The target is the ribosomal protein S18 acetylase RimI from Bacillota.

Target sequence: MRVIEKATAKDKDDVLKLYKAQLGREYCPWNEYYPTMEEIDFDLSRDALLVMREDGKIIAAISIDDDDSVNNLECWTDELQPGGELSRLAVSPDCQGKGFAKAMIEKGLEELKNRSYKSLHFLVNRNNLKALKCYSAFPFNKVGECELYEQPMLCYEMEL

Starting minibinder sequence: MDFYELASEMSPEFSKKFLRLMELAENGDDEEEFEELLEELAEEADEDDMLLFMPFAIFYFQP

Folding the sequences together gives this model.
Amino acid sequence: MRVIEKATAKDKDDVLKLYKAQLGREYCPWNEYYPTMEEIDFDLSRDALLVMREDGKIIAAISIDDDDSVNNLECWTDELQPGGELSRLAVSPDCQGKGFAKAMIEKGLEELKNRSYKSLHFLVNRNNLKALKCYSAFPFNKVGECELYEQPMLCYEMEL
Amino acid sequence: MDFYELASEMSPEFSKKFLRLMELAENGDDEEEFEELLEELAEEADEDDMLLFMPFAIFYFQP
């Protein structure tokens, strides 16, 4: 039986194992310093960690993220607050190509809507021209600029 | 995030171009090829392909 549900504290070690199984894969930027139990504990404290469980095993995960440094910027559109993020998407290497990434993304978006989030928001370094080109394929709106993490950022928002 | 998992769930023709786009994003010196390929991907995408493309567009370029 396969189900997507909110994780609980008993799942922490299995979720960490899933994240660590991603390390070293081509185009995976994760490493020994991120993600860790710190991110898992934070997500669990907000009931914001979703897992796919099949026959008692966790085979995929996605999180609703929350970063006050981003959330508190003044540039976000008032009518579209609160804005949120999806993060830490992972699918077991043994389960690729089965539509599980799509399922987790869809469930994450549904959960954001269920929690009354009205937008996705994110930052990008203004000098990252390839990123900006990719954004033109989406209904992402540039709504501001800031400096965060010592980088010159553009603030983007998409209505949910 | 294993971006190859995203590719493995995309339609076959879109997936091939997406994998090439990732290669150009990682190693490419040719902005013109990147832009042309992105335009092709945007024209060819169905709803599911775009849903899977979104995490790459947002997260690959994050600081």
């Amino acid at each position: 039986m396969r189900v997507i549900e909110k994780a609980t504290a008993k799942d922490k070690d299995d979720v960490l194992k899933l994240y660590k199984a991603q390390l070293g894969r081509e185009y995976c930027p994760w490493n020994e310093y991120y993600p860790t139990m710190e991110e898992i504990d934070f997500d669990l404290s907000r009931d914001a960690l979703l897992v796919m469980r099949e026959d008692g095993k966790i085979i995929a995960a996605i999180s609703i993220d929350d970063d006050d440094s981003v959330n508190n910027l003044e540039c976000w559109t008032d009518e579209l607050q609160p804005g949120g993020e999806l993060s830490r998407l992972a699918v077991s290497p043994d389960c690729q190509g089965k539509g599980f990434a799509k399922a987790m993304i869809e469930k994450g978006l549904e959960e954001l809507k269920n929690r009354s989030y009205k937008s996705l928001h994110f930052l990008v370094n203004r000098n990252n021209l390839k990123a900006l080109k990719c954004y033109s394929a989406f209904p992402f709106n540039k709504v501001g600029e800031c400096e965060l993490y010592e980088q010159p950022m553009l603030c983007y928002e998409m209505e949910l | 995030m294993d971006f190859y998992e995203l590719a493995s769930e995309m339609s076959p023709e879109f997936s091939k171009k997406f994998l090439r786009l990732m290669e150009l994003a990682e190693n490419g010196d040719d902005e013109e090829e990147f832009e042309e390929l992105l335009e092709e991907l945007a024209e060819e995408a169905d709803e599911d392909d775009m849903l899977l493309f979104m995490p790459f567009a947002i997260f690959y370029f994050q600081p």

Nothing here is measured in a laboratory: every structure and every outcome is a computed prediction.

Introducing Glu23Asp + Leu52Pro into the starting binder, the first reference, sharply lowers its predicted affinity. In the reference, Glu23 of helix 2 only grazes the target's Tyr27, while Leu52 of helix 4 rests against the target's Ala101 and Lys102. The mutant cannot be placed reliably on the target. Proline lacks the amide hydrogen that a helix needs, so it is the likelier culprit, although the swaps are not tested separately.

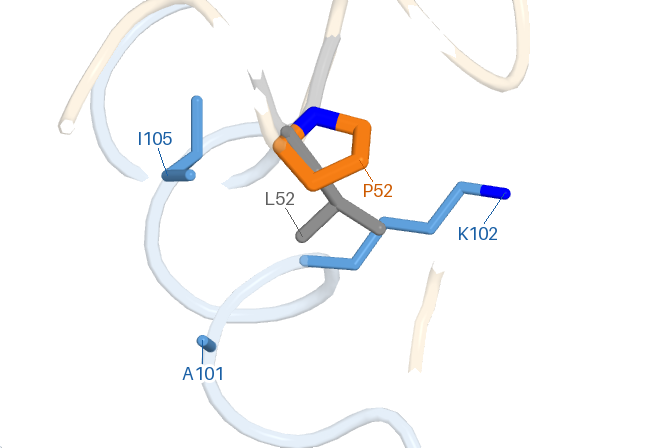
Leu52Pro is shown near the target's Ala101, Lys102 and Ile105, with the old side chain gray, the new one orange and target residues blue. Dashes in these pictures mark polar contacts in a single prediction; the text follows the consensus of the predictions, so the two can differ.

The Asp2Asn mutant, modelled in complex with the target, is seemingly a stronger binder. Asp2, just ahead of helix 1, forms a salt bridge with the target's Arg25. Asparagine gives up the charge but stays against that arginine, and the binder's Phe3 gains a backbone hydrogen bond to the target's Tyr27. A neutral residue may let this end of the chain settle better. The mutant becomes the reference.

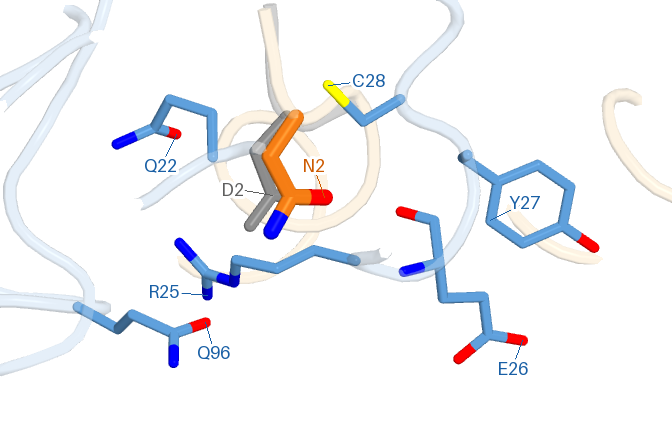
Asp2Asn is shown with the target's Gln22, Arg25, Glu26 and Tyr27.

Relative to the reference, Phe3Leu + Leu24Lys + Phe34Val + Ile58Leu is predicted to bind far worse. No dependable complex emerges, so only the old contacts can be read. Phe3 lies against the target's Tyr27 and Pro29, Phe34 against its Lys130 and Cys134, and Ile58 against its Phe122 and Phe140, while the backbone of Leu24 bonds to that same Lys130. Shrinking or reshaping several hydrophobic side chains plausibly spoils the fit, but no single swap can be blamed.

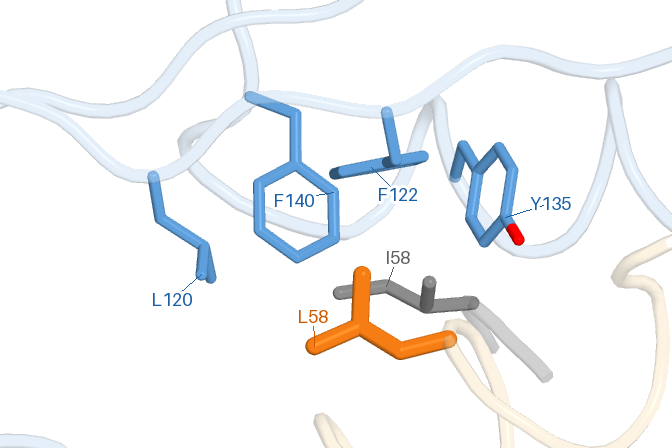
Ile58Leu is shown among the target's Leu120, Phe122, Tyr135 and Phe140.

Predicted affinity after Tyr4Phe + Glu5His + Glu35Leu + Phe61Arg is greatly reduced, and the binder's position is again uncertain. Tyr4 has little contact to lose. Glu5, however, hydrogen-bonds to the backbone of the target's Gly97, Glu35 forms a salt bridge with its Lys133, and Phe61 sits against its Asn128, Lys130, Ala131 and Cys134. Removing those acids or putting a positive charge near the target's lysines could each be costly.

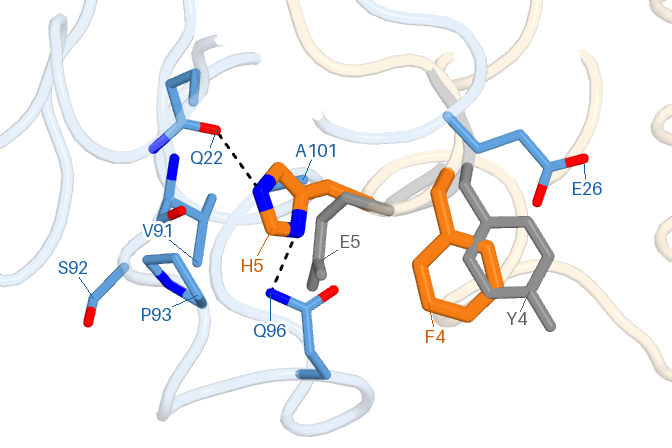
Glu5His and Tyr4Phe are shown near the target's Glu26, Val91 and Gln96.

With Glu9Arg present, the binder's hold on the target is expected to loosen greatly. Glu9, in helix 1, hydrogen-bonds to the backbone of the target's Phe100, Ala101 and Lys102, where a loop enters a helix. The exposed amide groups at the start of a helix welcome a carboxylate. Arginine is a positively charged donor, which probably explains why no convincing complex forms.

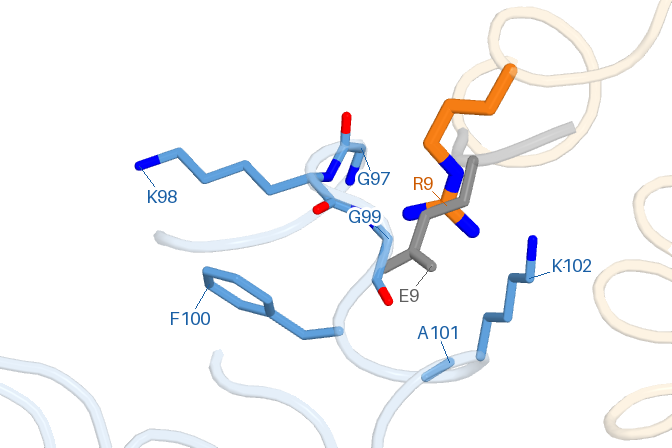
Glu9Arg is shown beside the target's stretch from Gly97 to Lys102.

Carrying Glu9Asp, the binder is predicted to bind worse than the reference. Aspartate preserves the backbone hydrogen bonds and adds one to the target's Gly99, but no longer nestles against its Gly97 and Ala101. The binder's Met1 also leaves the target's Trp30. The charge suits the site, but the shorter reach may cost some fit in this design.

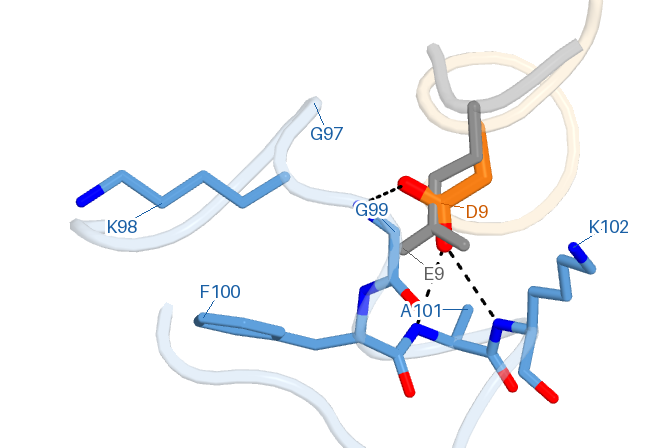
Glu9Asp is shown with the target's Gly99, Phe100, Ala101 and Lys102.

Introducing Phe34Ala into the binder lowers its predicted affinity considerably. The Phe34 ring, on helix 3, covers the target's Lys130 and Cys134, whereas alanine makes no lasting contact. The backbones of the binder's Leu24 and Gly28 also lose their hydrogen bonds to that lysine. The ring therefore seems both to bury surface and to position the neighbouring backbone.

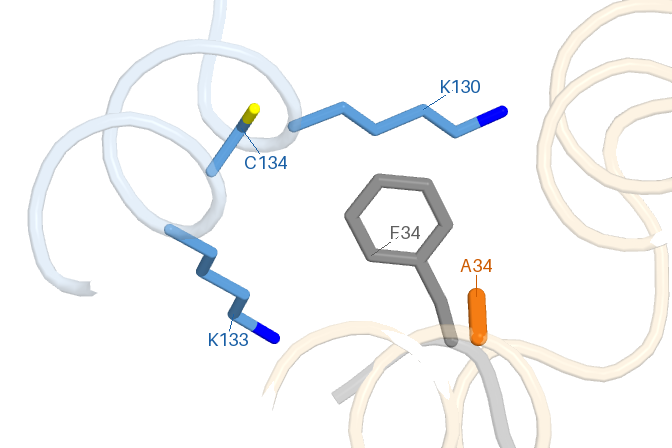
Phe34Ala is shown facing the target's Lys130, Lys133 and Cys134.

The Glu5Asp + Glu23Val + Asp48Ala + Phe61Leu mutant appears, in the model, to be a much weaker binder. Asp5 trades the bond to the target's Gly97 for a salt bridge with its Arg25 and a hydrogen bond to its Gln96. Val23 remains peripheral. Ala48 forfeits the salt bridge to the target's Lys102, and Leu61 covers less of the target helix around Ala131. The new polar contacts apparently cannot offset the losses, whose separate costs are unknown.

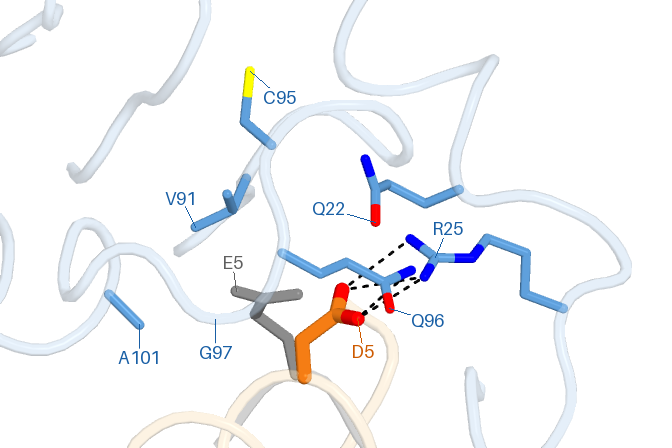
Glu5Asp is shown with the target's Arg25, Val91, Gln96 and Gly97.

Relative to the reference, Glu9Asp + Phe61Leu is computed to bind far worse. Asp9 bonds to the target's backbone as before. Leu61 keeps contact with the target's Ala131 and Cys134 and makes a backbone hydrogen bond to its Asn128, but slips off its Lys130. Since the drop exceeds that of Glu9Asp alone, losing the ring probably adds to the damage.

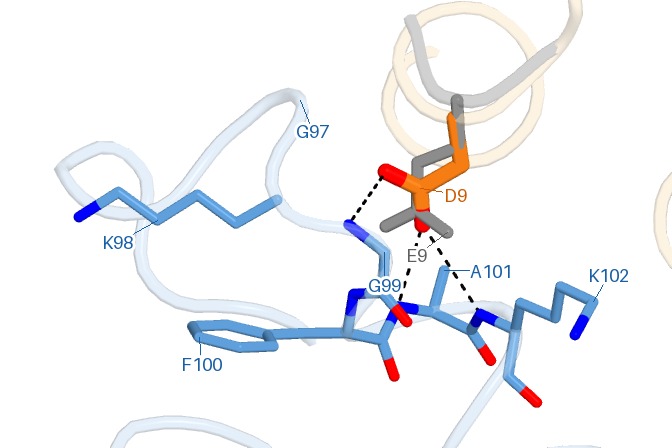
Glu9Asp is shown against the target's residues Gly97 through Lys102.

Predicted affinity after Leu19Lys + Met54Arg + Pro55Met + Ala57Val is improved. Lys19 stays clear of the target, and the other swaps remodel helix 4. Met54 lies against the target's Leu109, Leu120 and Phe138, whereas Arg54 extends along its Phe138, Phe140 and Met158. Met55 retains proline's contact with the target's Ile105, and Val57 adds contact with its Phe140 and a backbone hydrogen bond to its Tyr135. The binder's Phe59 now reaches the target's Leu89 and Ile105 as well.

Removing a proline may regularize the helix, and the larger side chains may fill this hydrophobic surface better, but the credit belongs to the set. All four swaps enter the reference.

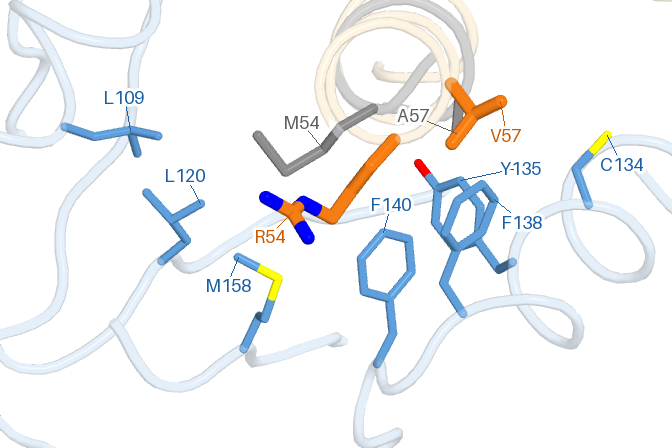
Met54Arg and Ala57Val are shown among the target's Tyr135, Phe138, Phe140 and Met158.

If Phe61Leu is added, the binder's modelled hold on the target loosens markedly. Phe61 now spans the target's Ala131, Cys134 and Tyr135, and leucine reaches only the alanine. The binder's Arg54 and Val57 also lose touch with the target's Phe138. This isolated swap suggests that being hydrophobic is not enough here, and that a broad ring helps seat helix 4.

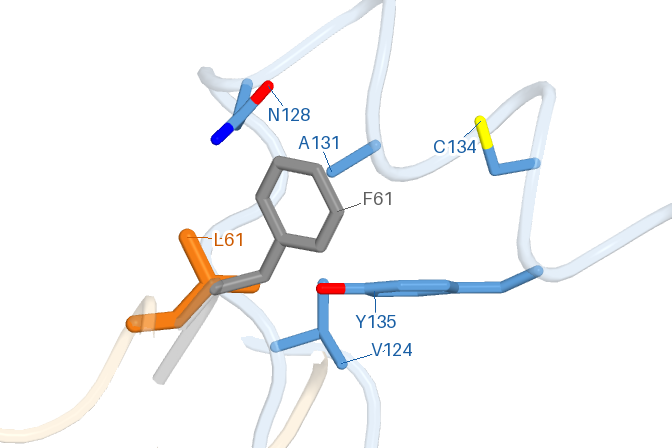
Phe61Leu is shown beside the target's Ala131, Cys134 and Tyr135.

Carrying Met1Val, the binder is expected to bind less well than the reference. Both side chains touch the target's Leu89, but only with methionine does the backbone hydrogen-bond to it. Farther away, the binder's Val57 loses the target's Phe138 and Phe140. Branching close to the backbone may make valine less adaptable at this terminus.

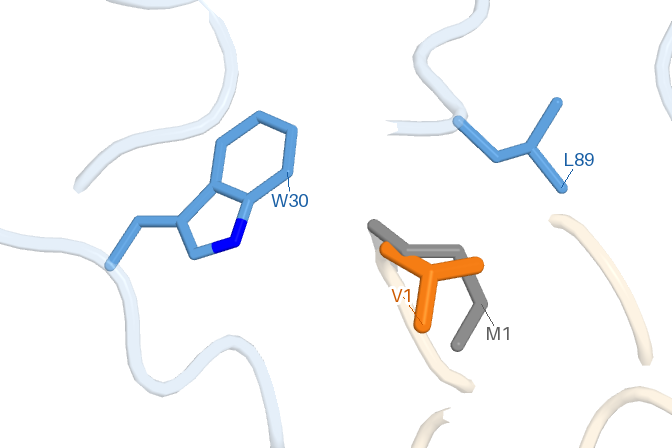
Met1Val is shown with the target's Trp30 and Leu89.

Introducing Tyr4Gln + Gln62Ser into the binder raises its predicted affinity. Tyr4 leans on and hydrogen-bonds to the target's Glu26, whereas Gln4 bonds to its Arg25. Near the other end of the binder, Gln62 rests against the target's Phe122, whereas Ser62 hydrogen-bonds to the backbone of its Leu123, in a strand. Smaller polar groups may suit these edges, though their contributions cannot be separated. Both swaps join the reference.

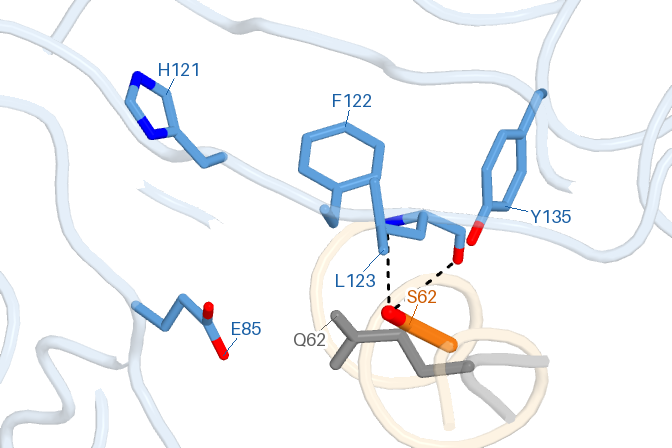
Gln62Ser is shown near the target's His121, Phe122 and Leu123.

Modelled with the target, the Ala7Ile mutant looks a far weaker binder. Ala7, in helix 1, has no persistent contact, and isoleucine reaches the target's Tyr27. However, the binder's Met22 and Glu26 lose that tyrosine, and its Met1 loses the backbone bond to the target's Leu89. The added bulk seems to displace existing contacts.

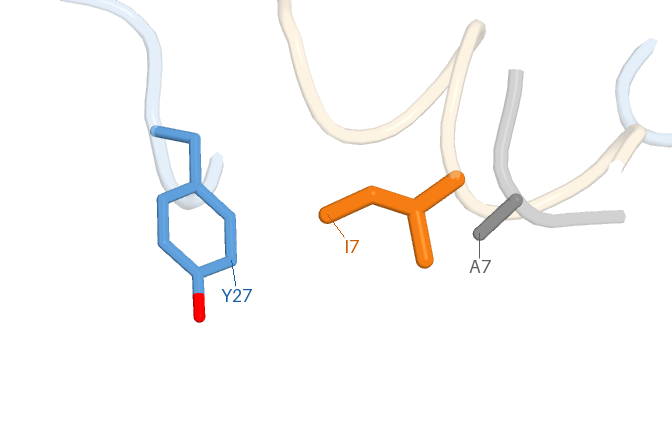
Ala7Ile is shown next to the target's Tyr27.

Relative to the reference, Glu9Asp + Leu51Phe is predicted to bind much worse. Asp9 again keeps the backbone hydrogen bonds. Leu51, in helix 4, meets the target's Ile105 and Glu106, and phenylalanine extends to its Lys102 and Leu109 too. Meanwhile, the binder's Met1 and Ser8 lose their bonds to the target's Leu89 and Gly97, respectively. This mutant alone cannot show which swap is responsible.

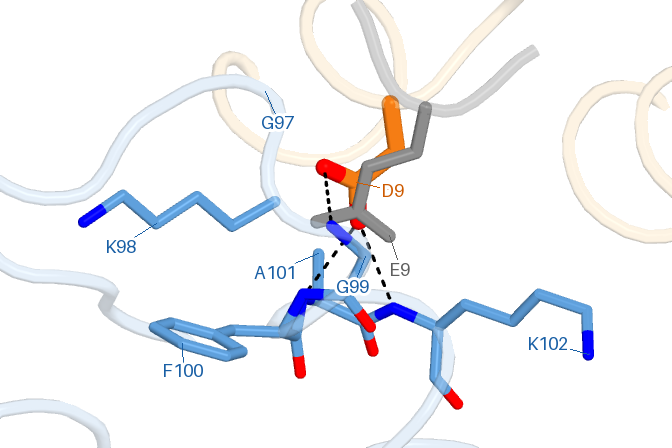
Glu9Asp is shown alongside the target's Gly97, Gly99, Phe100 and Ala101.

Computed affinity after Glu9Asp alone is essentially unchanged, and the reference keeps glutamate. Aspartate again gains a bond to the target's Gly99 and loses close contact with its Ala101. This time, the binder's Asn2 adds a hydrogen bond to the backbone of the target's Ala90, and its Ser8 touches the target's Gln96. Such adjustments may compensate, suggesting that the cost of a shorter acid depends on the surrounding design.

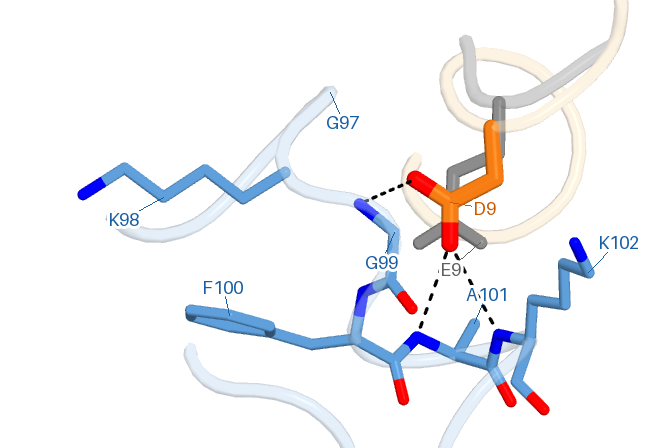
Glu9Asp is shown by the target's segment from Gly99 to Lys102.

With Leu51Phe alone, the binder's hold is expected to loosen severely, so this swap is enough to account for the earlier pair's decline. The ring again touches the target's Lys102, Ile105, Glu106 and Leu109, and the binder's Met1 again loses its backbone bond. The wider contact does not itself explain the loss, but the ring may be too bulky to let the binder seat properly.

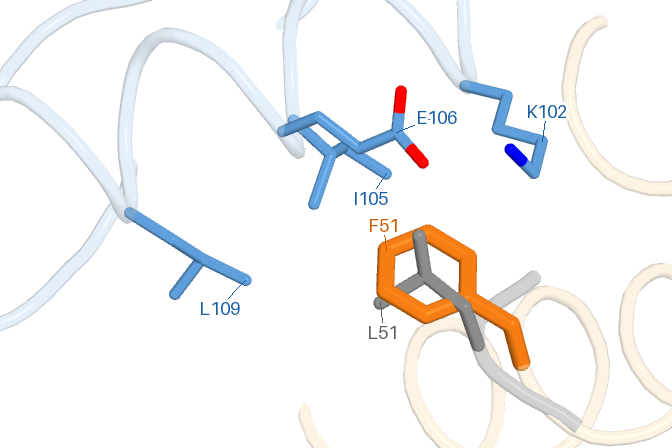
Leu51Phe is shown against the target's Lys102, Ile105, Glu106 and Leu109.

The best design overall carries Asp2Asn + Tyr4Gln + Leu19Lys + Met54Arg + Pro55Met + Ala57Val + Gln62Ser. Its interface is modelled with confidence, and it is predicted to bind far better than the starting design.

Final sequence: MNFQELASEMSPEFSKKFKRLMELAENGDDEEEFEELLEELAEEADEDDMLLFRMFVIFYFSP

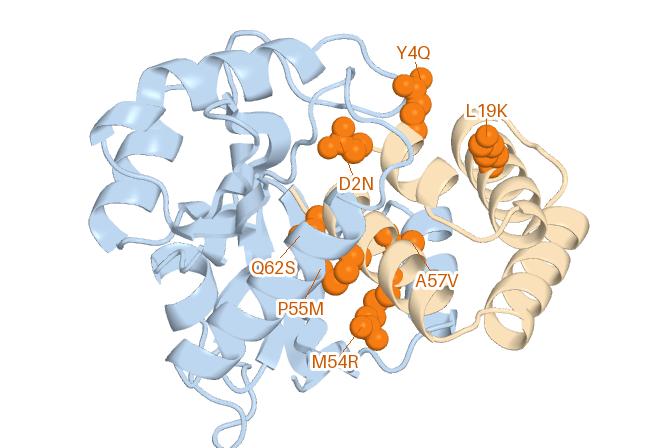
The whole final complex is shown with the target pale blue, the binder pale orange and the side chains that differ from the start as orange spheres.

For this target, the predictions favor an acid at binder position 9, facing the backbone of the target's Phe100 to Lys102, with glutamate the safer choice. They favor phenylalanines at binder positions 34 and 61, against the target helix that carries Cys134. They also favor a proline-free helix 4, with Leu51 and Met55 by the target's Ile105, and Arg54, Val57 and Ile58 along its aromatic residues, although only Leu51 among these is tested alone. At the binder's ends, they prefer methionine at position 1, asparagine at 2 and, as a pair, glutamine at 4 and serine at 62.

The binder's Glu35 and Asp48 retain salt bridges to the target's Lys133 and Lys102, but their individual value is unresolved. The predictions argue against a positive charge at binder position 9, smaller side chains at 34 or 61, and extra bulk at 7 or 51, even where that bulk touches more of the target.